# Recognition of a Paenibacillus cupin by a minibinder

A lone tryptophan stands out among the loops and strands of this site on a cupin domain-containing protein from Paenibacillus. A 92-residue minibinder meets the site with two helices and stretches of loop. All structures here are modelled, and every verdict on binding is a prediction drawn from them, not a measurement.

Target: MTNLEVFSDLSERLDYNLPDLPLYVRKGSLHQFNNYAAVAHWHVDIEFIYVLQGSMNFSVNGTITRLHQDDGLFVNSQRLHYGYSLADQNDCVFLVVVIHPSILGEKTSYIHSYWGEKFGLTMADFLVLTAEVDWQRDTLLSIQKIYQEMHKEHTPLNPLRLASQALSLCATIGIIYNQVLGNLEY

Starting binder: ERERISYELDTSDIEEDDVDPVQYIAVIIQAHASGQDPFDVLPPTTTEGMVRHLRGLSPETLERFAEYLSEQFGIDPDEIRELVREFLDQAE

Modelled complex:
């Protein structure tokens, strides 16, 4: 039985961890889904995944990649995605960080008006993140850091630190965007 | 809430390489059952990926998937195949 909730248009129902911070962070595993396959879903939010243990296939808009332990994945806004594994595979345990573009501020602000569209159709559907590339390794560490911060003892500082860390993770959009443009220009 | 639909697909008898196309056909079936046009309700990048995958299916493979999903959704396999073909025709 899956505990993933979607609407009839396959958009996912997201219950953010903290009020007024459009950030969703969780630890999940494929064994929680029927036959180790999550339901296909999408959301406006961008998503980052880190594989803690095991491995899985991950589909984004019909392109499948294999994620291994300590690999990660960036999934762009509004792409249909889900993870799954062969029936004879062991579990895959992973971290998920989902960030809504409203974290960039008001839609009329420069940051949101310029970078908000990068959360969408103008970039690649996904990018596999590996520790072999410096900025990707930093991103993988940031995913883990956000998860750790969400699960520390509650203090008034946690929401501020989480907001800071989420914005820093959003800044990788600029790196990804430039990398896609460079590839296309060649 | 109970009014928001949780969607589940039984994948117990599906091979690893088949998970994507079976999920995409299930999406088409669900949109039709809700009276919705998939191209109106799904993001364009999603429908582009679905078209790419479904266009590559052999008639034999599509029949196998239609039979499998027929039992899950209670819809005639011929109707499922027609829904897929209509979806692909709209993509042109």
């Amino acid at each position: 039985m899956t505990n993933l909730e979607v609407f009839s248009d396959l958009s996912e129902r997201l219950d953010y961890n903290l009020p007024d911070l459009p950030l969703y962070v969780r630890k999940g595993s494929l064994h929680q889904f029927n036959n180790y396959a999550a339901v296909a879903h999408w959301h406006v939010d961008i998503e980052f995944i880190y594989v803690l243990q095991g491995s899985m296939n991950f589909s984004v808009n019909g392109t499948i990649t294999r994620l291994h332990q300590d690999d990660g994945l960036f999934v762009n806004s509004q792409r249909l995605h889900y993870g799954y594994s062969l029936a004879d595979q062991n579990d895959c345990v992973f971290l998920v960080v989902v960030i809504h573009p409203s974290i960039l501020g008001e839609k009329t602000s420069y940051i949101h008006s310029y970078w908000g569209e990068k959360f969408g159709l103008t970039m690649a559907d996904f990018l596999v993140l590996t520790a072999e590339v410096d900025w990707q390794r930093d991103t993988l560490l940031s995913i883990q850091k956000i998860y750790q911060e969400m699960h520390k003892e509650h203090t008034p500082l946690n929401p501020l630190r989480l907001a800071s860390q989420a914005l820093s993770l959003c800044a990788t959009i600029g790196i990804i965007y430039n990398q896609v443009l460079g590839n296309l220009e060649y | 809430e109970r009014e928001r639909i949780s969607y589940e697909l039984d994948t117990s008898d599906i091979e690893e390489d088949d998970v994507d196309p079976v999920q995409y056909i299930a999406v088409i079936i669900q949109a039709h059952a809700s009276g919705q046009d998939p191209f109106d309700v799904l993001p364009p990048t999603t429908t582009e990926g679905m078209v790419r995958h479904l266009r590559g299916l052999s008639p034999e493979t599509l029949e196998r998937f239609a039979e499998y999903l027929s039992e899950q959704f209670g819809i005639d396999p011929d109707e499922i195949r027609e829904l897929v073909r209509e979806f692909l025709d709209q993509a042109e």

Each design adds substitutions to the template, the best binder up to that point.

## Helix 2 and the binder's loops

Q36S likely binds on par with the template, which stays. Binder Q36, in a loop, only grazes target S8, so there may be little to lose, although the serine variant cannot be placed with confidence.

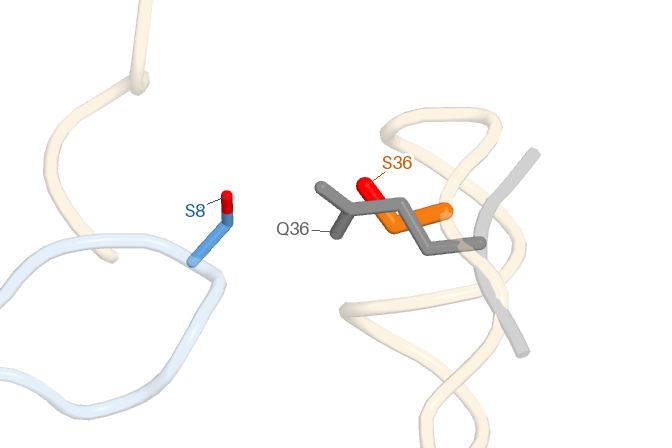
Q36S near target S8, with the old side chain gray, the new one orange and target residues blue. The close-ups each come from a single predicted structure, whose polar contacts are dashed; the text counts only contacts that most of the models share.

T46F+R52Q is predicted to hurt. In helix 2, binder T46 hydrogen-bonds to the backbone of target Q78 and L80, and binder R52 to that of target N61. Phenylalanine adds bulk and lacks a hydroxyl, while glutamine shortens the reach. With no reliable pose, either could be responsible.

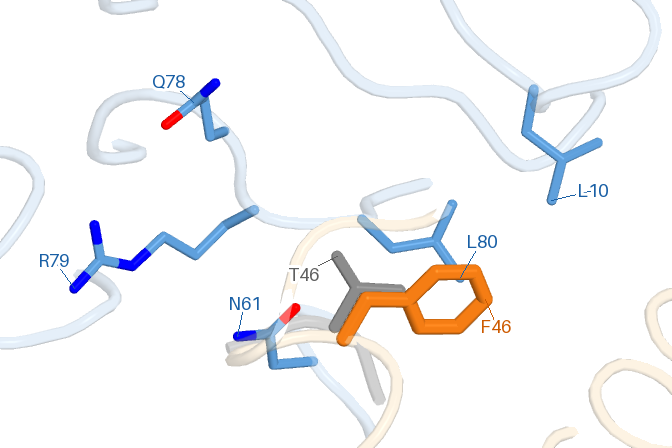
T46F with target L10, N61, Q78, R79 and L80.

Built from the same template, D10I+L42A is the weaker predicted binder. Both positions lie in binder loops: D10 hydrogen-bonds to target N35, and L42 brushes target D9 and W42, the tryptophan. Losing a polar partner or hydrophobic bulk could matter, but the new pose is too uncertain to tell.

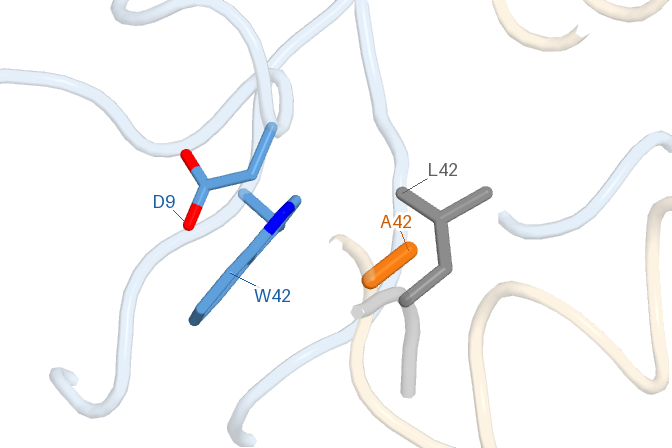
L42A beside target D9 and W42.

## The N-terminal segment and helix 1

With R4L, predicted affinity rises greatly, and this design becomes the template. Binder R4 lies against target F7 but brings its positive charge close to target R13. Leucine packs against target E5, F7 and R13. It probably relieves the repulsion while offering a nonpolar surface to the ring and the neighboring side-chain stems.

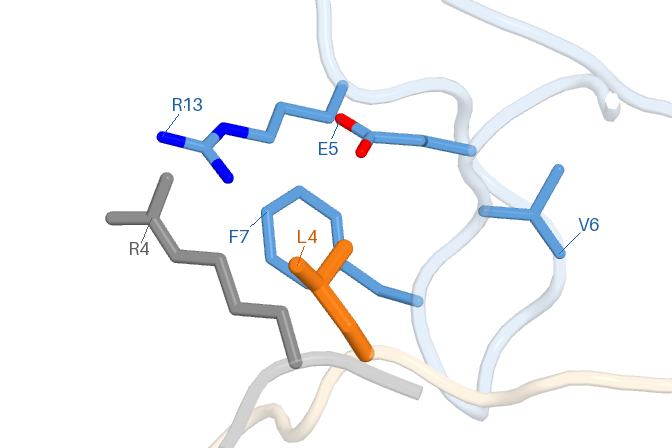
R4L among target E5, V6, F7 and R13.

E16D is expected to lower affinity. In helix 1, binder E16 hydrogen-bonds to target N57 and forms a salt bridge with target R66. Aspartate loses both, instead making a backbone hydrogen bond to target Y84 and resting on Y84 and L86. The charge is unchanged, so reach appears to matter.

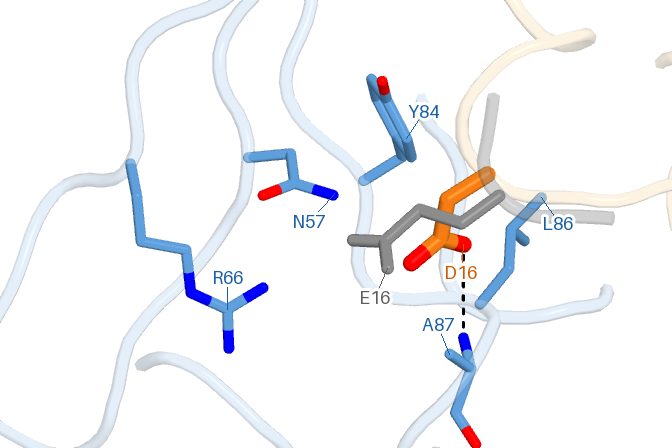
E16D with target N57, R66, Y84 and L86.

## Contacts with the target's loops

L4Y+T45S likely binds far more loosely than the template. Tyrosine replaces the binder leucine on target F7 with a larger ring. Serine removes a methyl from binder T45, which hydrogen-bonds to target N61 and Q78 from helix 2. No dependable pose emerges to separate their effects.

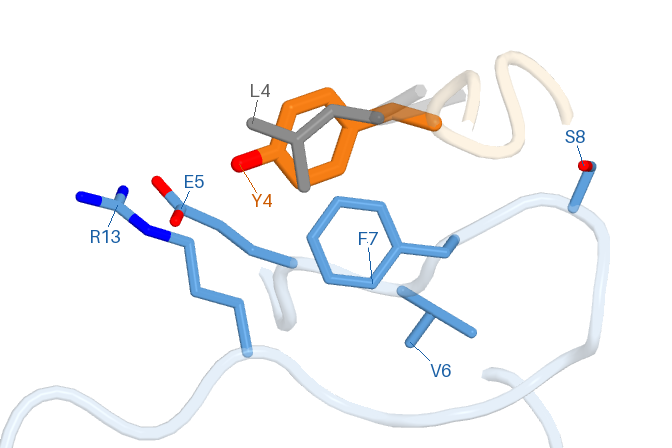
L4Y with target E5, F7, S8 and R13.

V41I+R52Q seems to weaken predicted binding. Binder loop position 41 packs against target D9 with either side chain, whereas Q52 gives up arginine's hydrogen bond to the target N61 backbone. That loss is a plausible cause, but the salt bridge from binder E16 also disappears.

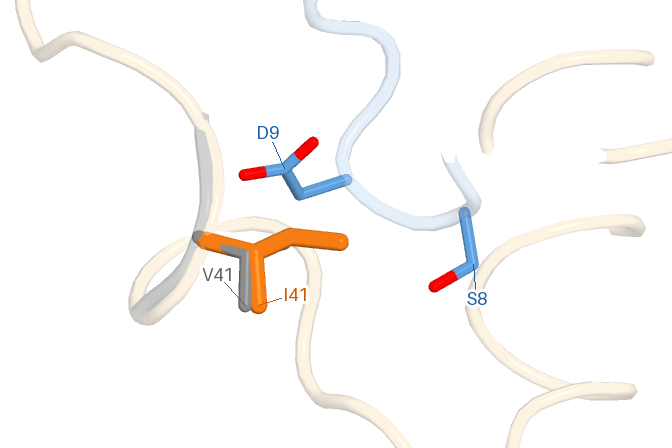
V41I beside target S8 and D9.

The E3D+D10N variant is modelled as weaker than its template. Binder position 3 keeps its backbone pairing with target S8. Binder N10 still touches target N35 but without aspartate's hydrogen bond, perhaps because an amide is a poorer acceptor than a carboxylate. Neither substitution is tested alone.

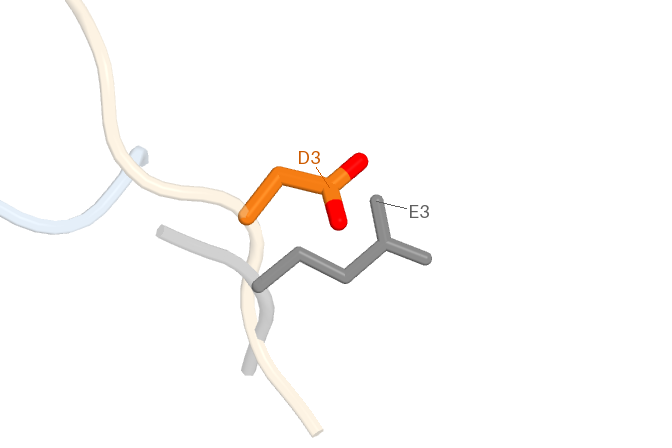
E3D, with no target residue close enough to be drawn.

With Q36R+T46S, affinity is predicted to increase, and both substitutions enter the template. Binder R36 has no lasting contact in this model, whereas Q36 hydrogen-bonds to target S8 in the template. Binder S46 keeps threonine's contacts with target L80 and also bonds to the Q78 backbone, while binder T45 gains packing on target R79. A smaller hydroxyl-bearing residue may let helix 2 settle closer, though the credit belongs to the pair.

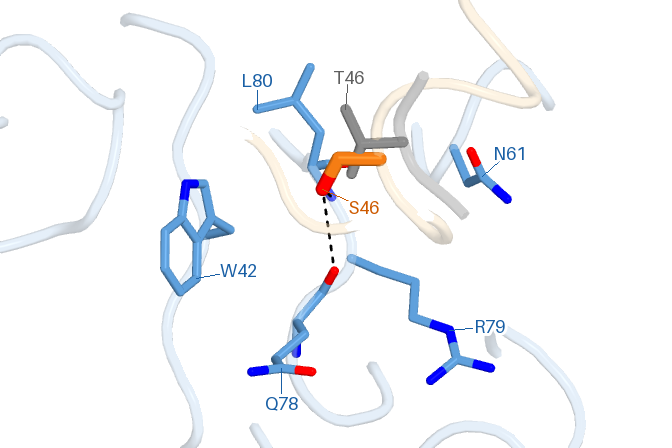
T46S with target W42, N61, Q78, R79 and L80.

R2Q+E16D is expected to lower affinity sharply. Near the binder's N-terminus, R2 forms a salt bridge with target D9 and a hydrogen bond to target S11. Glutamine hydrogen-bonds to D9 but loses both original links. Binder D16 reaches target N57 this time, yet again misses R66. Removing charge pairs at separate places may compound the cost.

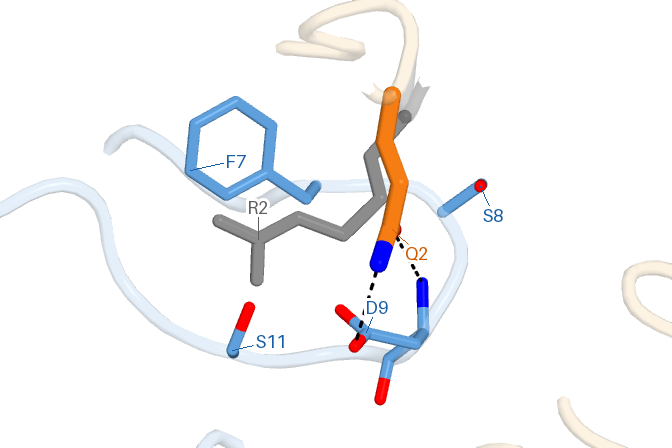
R2Q with target F7, S8, D9 and S11.

## Packing around the target's N-terminal loop

I5N likely binds far more loosely than the template. Binder I5 pairs its backbone with target V6 and packs against V6 and S8. Asparagine retains the V6 contacts but leaves S8, and neighboring binder L4 loses touch with target R13. Backbone pairing alone seems insufficient, and the nonpolar side chain probably helps seat the segment.

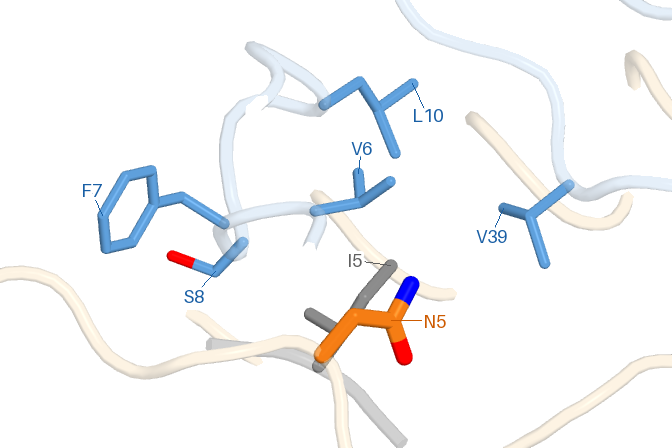
I5N among target V6, F7, S8, L10 and V39.

E15D+A31L is predicted to help greatly and becomes the template. Binder E15, in a loop, scarcely reaches target L86, and aspartate makes no persistent contact. In helix 1, binder A31 has no stable partner, but leucine extends to target D9 and L10. Binder I5 also gains packing on target F7, and binder Y7 on target V6 and L10. Filling space against this loop is the likelier explanation, although A31L is never isolated.

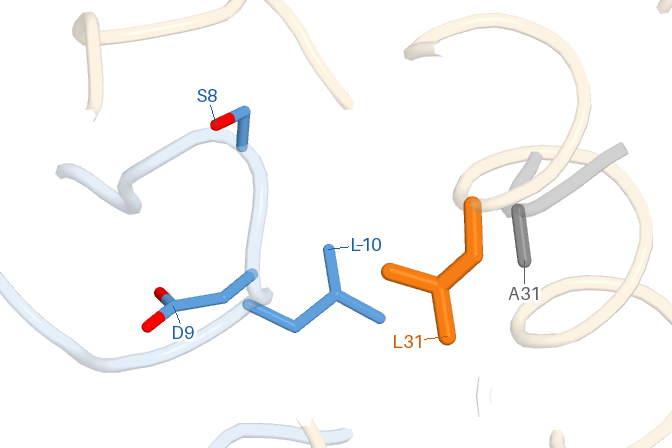
A31L beside target S8, D9 and L10.

## The tryptophan and the flanking surfaces

Built on that template, P43Y is the weaker predicted binder. Binder P43, in the loop before helix 2, rests against target W42 and Q78, while tyrosine finds no steady partner. Proline's compact ring probably both fits against the indole and holds the loop in shape.

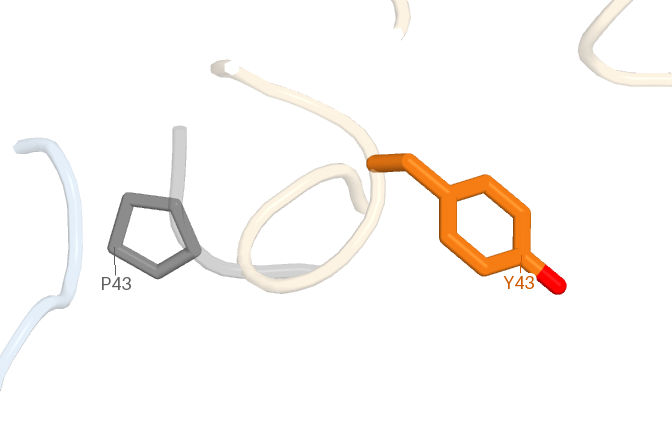
P43Y, with the old binder laid onto the new pose and no target residue close enough to be drawn.

With I5L+R52Q, modelled affinity drops steeply. Binder L5 keeps target V6 and S8 but loses F7, and binder Q52 again lacks the bond to target N61. Isoleucine's branching may matter as well as its hydrophobicity, but R52Q could share the blame.

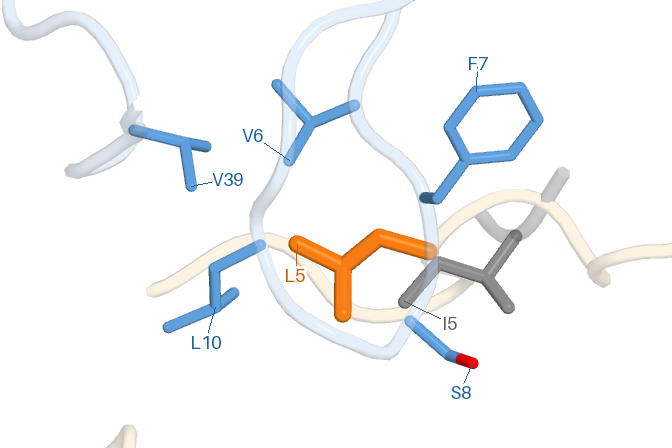
I5L among target V6, F7, S8, L10 and V39.

T11I is expected to leave affinity about the same, so the template stands. Binder T11, in a loop, just reaches target A37, while isoleucine packs against A37 and Y84. Hydrogen bonds from binder E16 to target N57 and from binder T45 to target N61 are lost, possibly offsetting that gain.

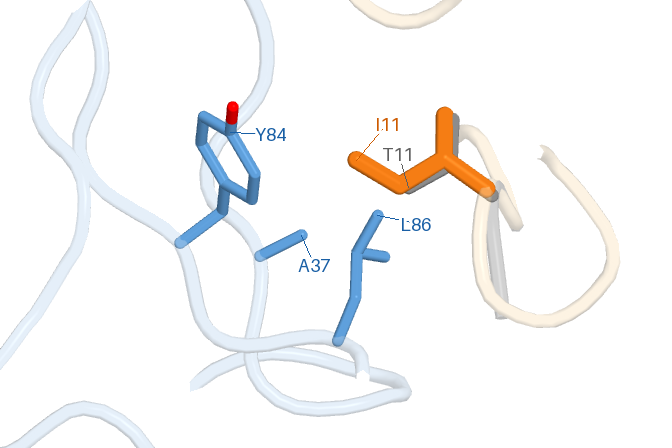
T11I with target A37, Y84 and L86.

## The assembled interface

The best design carries R4L+E15D+A31L+Q36R+T46S. It is predicted to bind far better than the starting binder, with a confidently modelled interface in which binder R36 does hydrogen-bond to target S8.

Final binder: ERELISYELDTSDIDEDDVDPVQYIAVIIQLHASGRDPFDVLPPTSTEGMVRHLRGLSPETLERFAEYLSEQFGIDPDEIRELVREFLDQAE

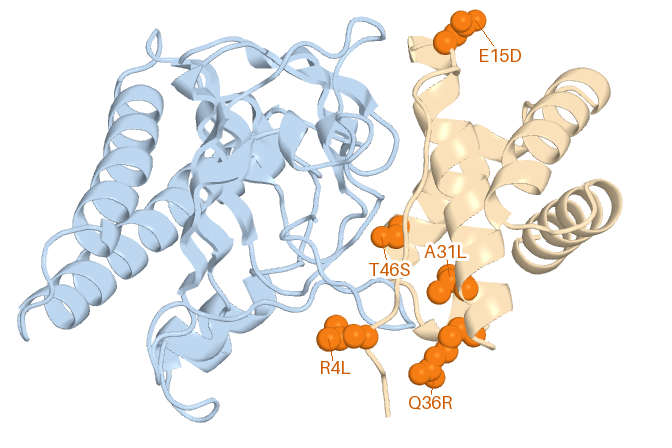
The final complex, with the target pale blue, the binder pale orange and side chains that differ from the start as orange spheres.

The predictions favor nonpolar packing along the target's N-terminal loop: binder leucine at 4 against target F7 and R13, isoleucine at 5 against V6 through S8, and, less certainly, leucine at 31 against D9 and L10. They also favor binder proline at 43 against target W42 and glutamate at 16 toward target N57.

Paired substitutions suggest keeping binder arginine at 2 for target D9, aspartate at 10 near target N35, a small hydroxyl-bearing residue at 46 for the backbone of target Q78 and L80, and arginine at 52 for that of N61. Binder D20, Q23, Y24 and H53 supply further hydrogen bonds to target S59, Y82, A40 and G62, but remain untested.

The models argue against positive charge beside target R13, asparagine at binder position 5, a shorter acid at 16 and tyrosine at 43. Aromatic rings at binder positions 4 and 46 are suspect too, and added packing may bring no benefit when hydrogen bonds are lost elsewhere.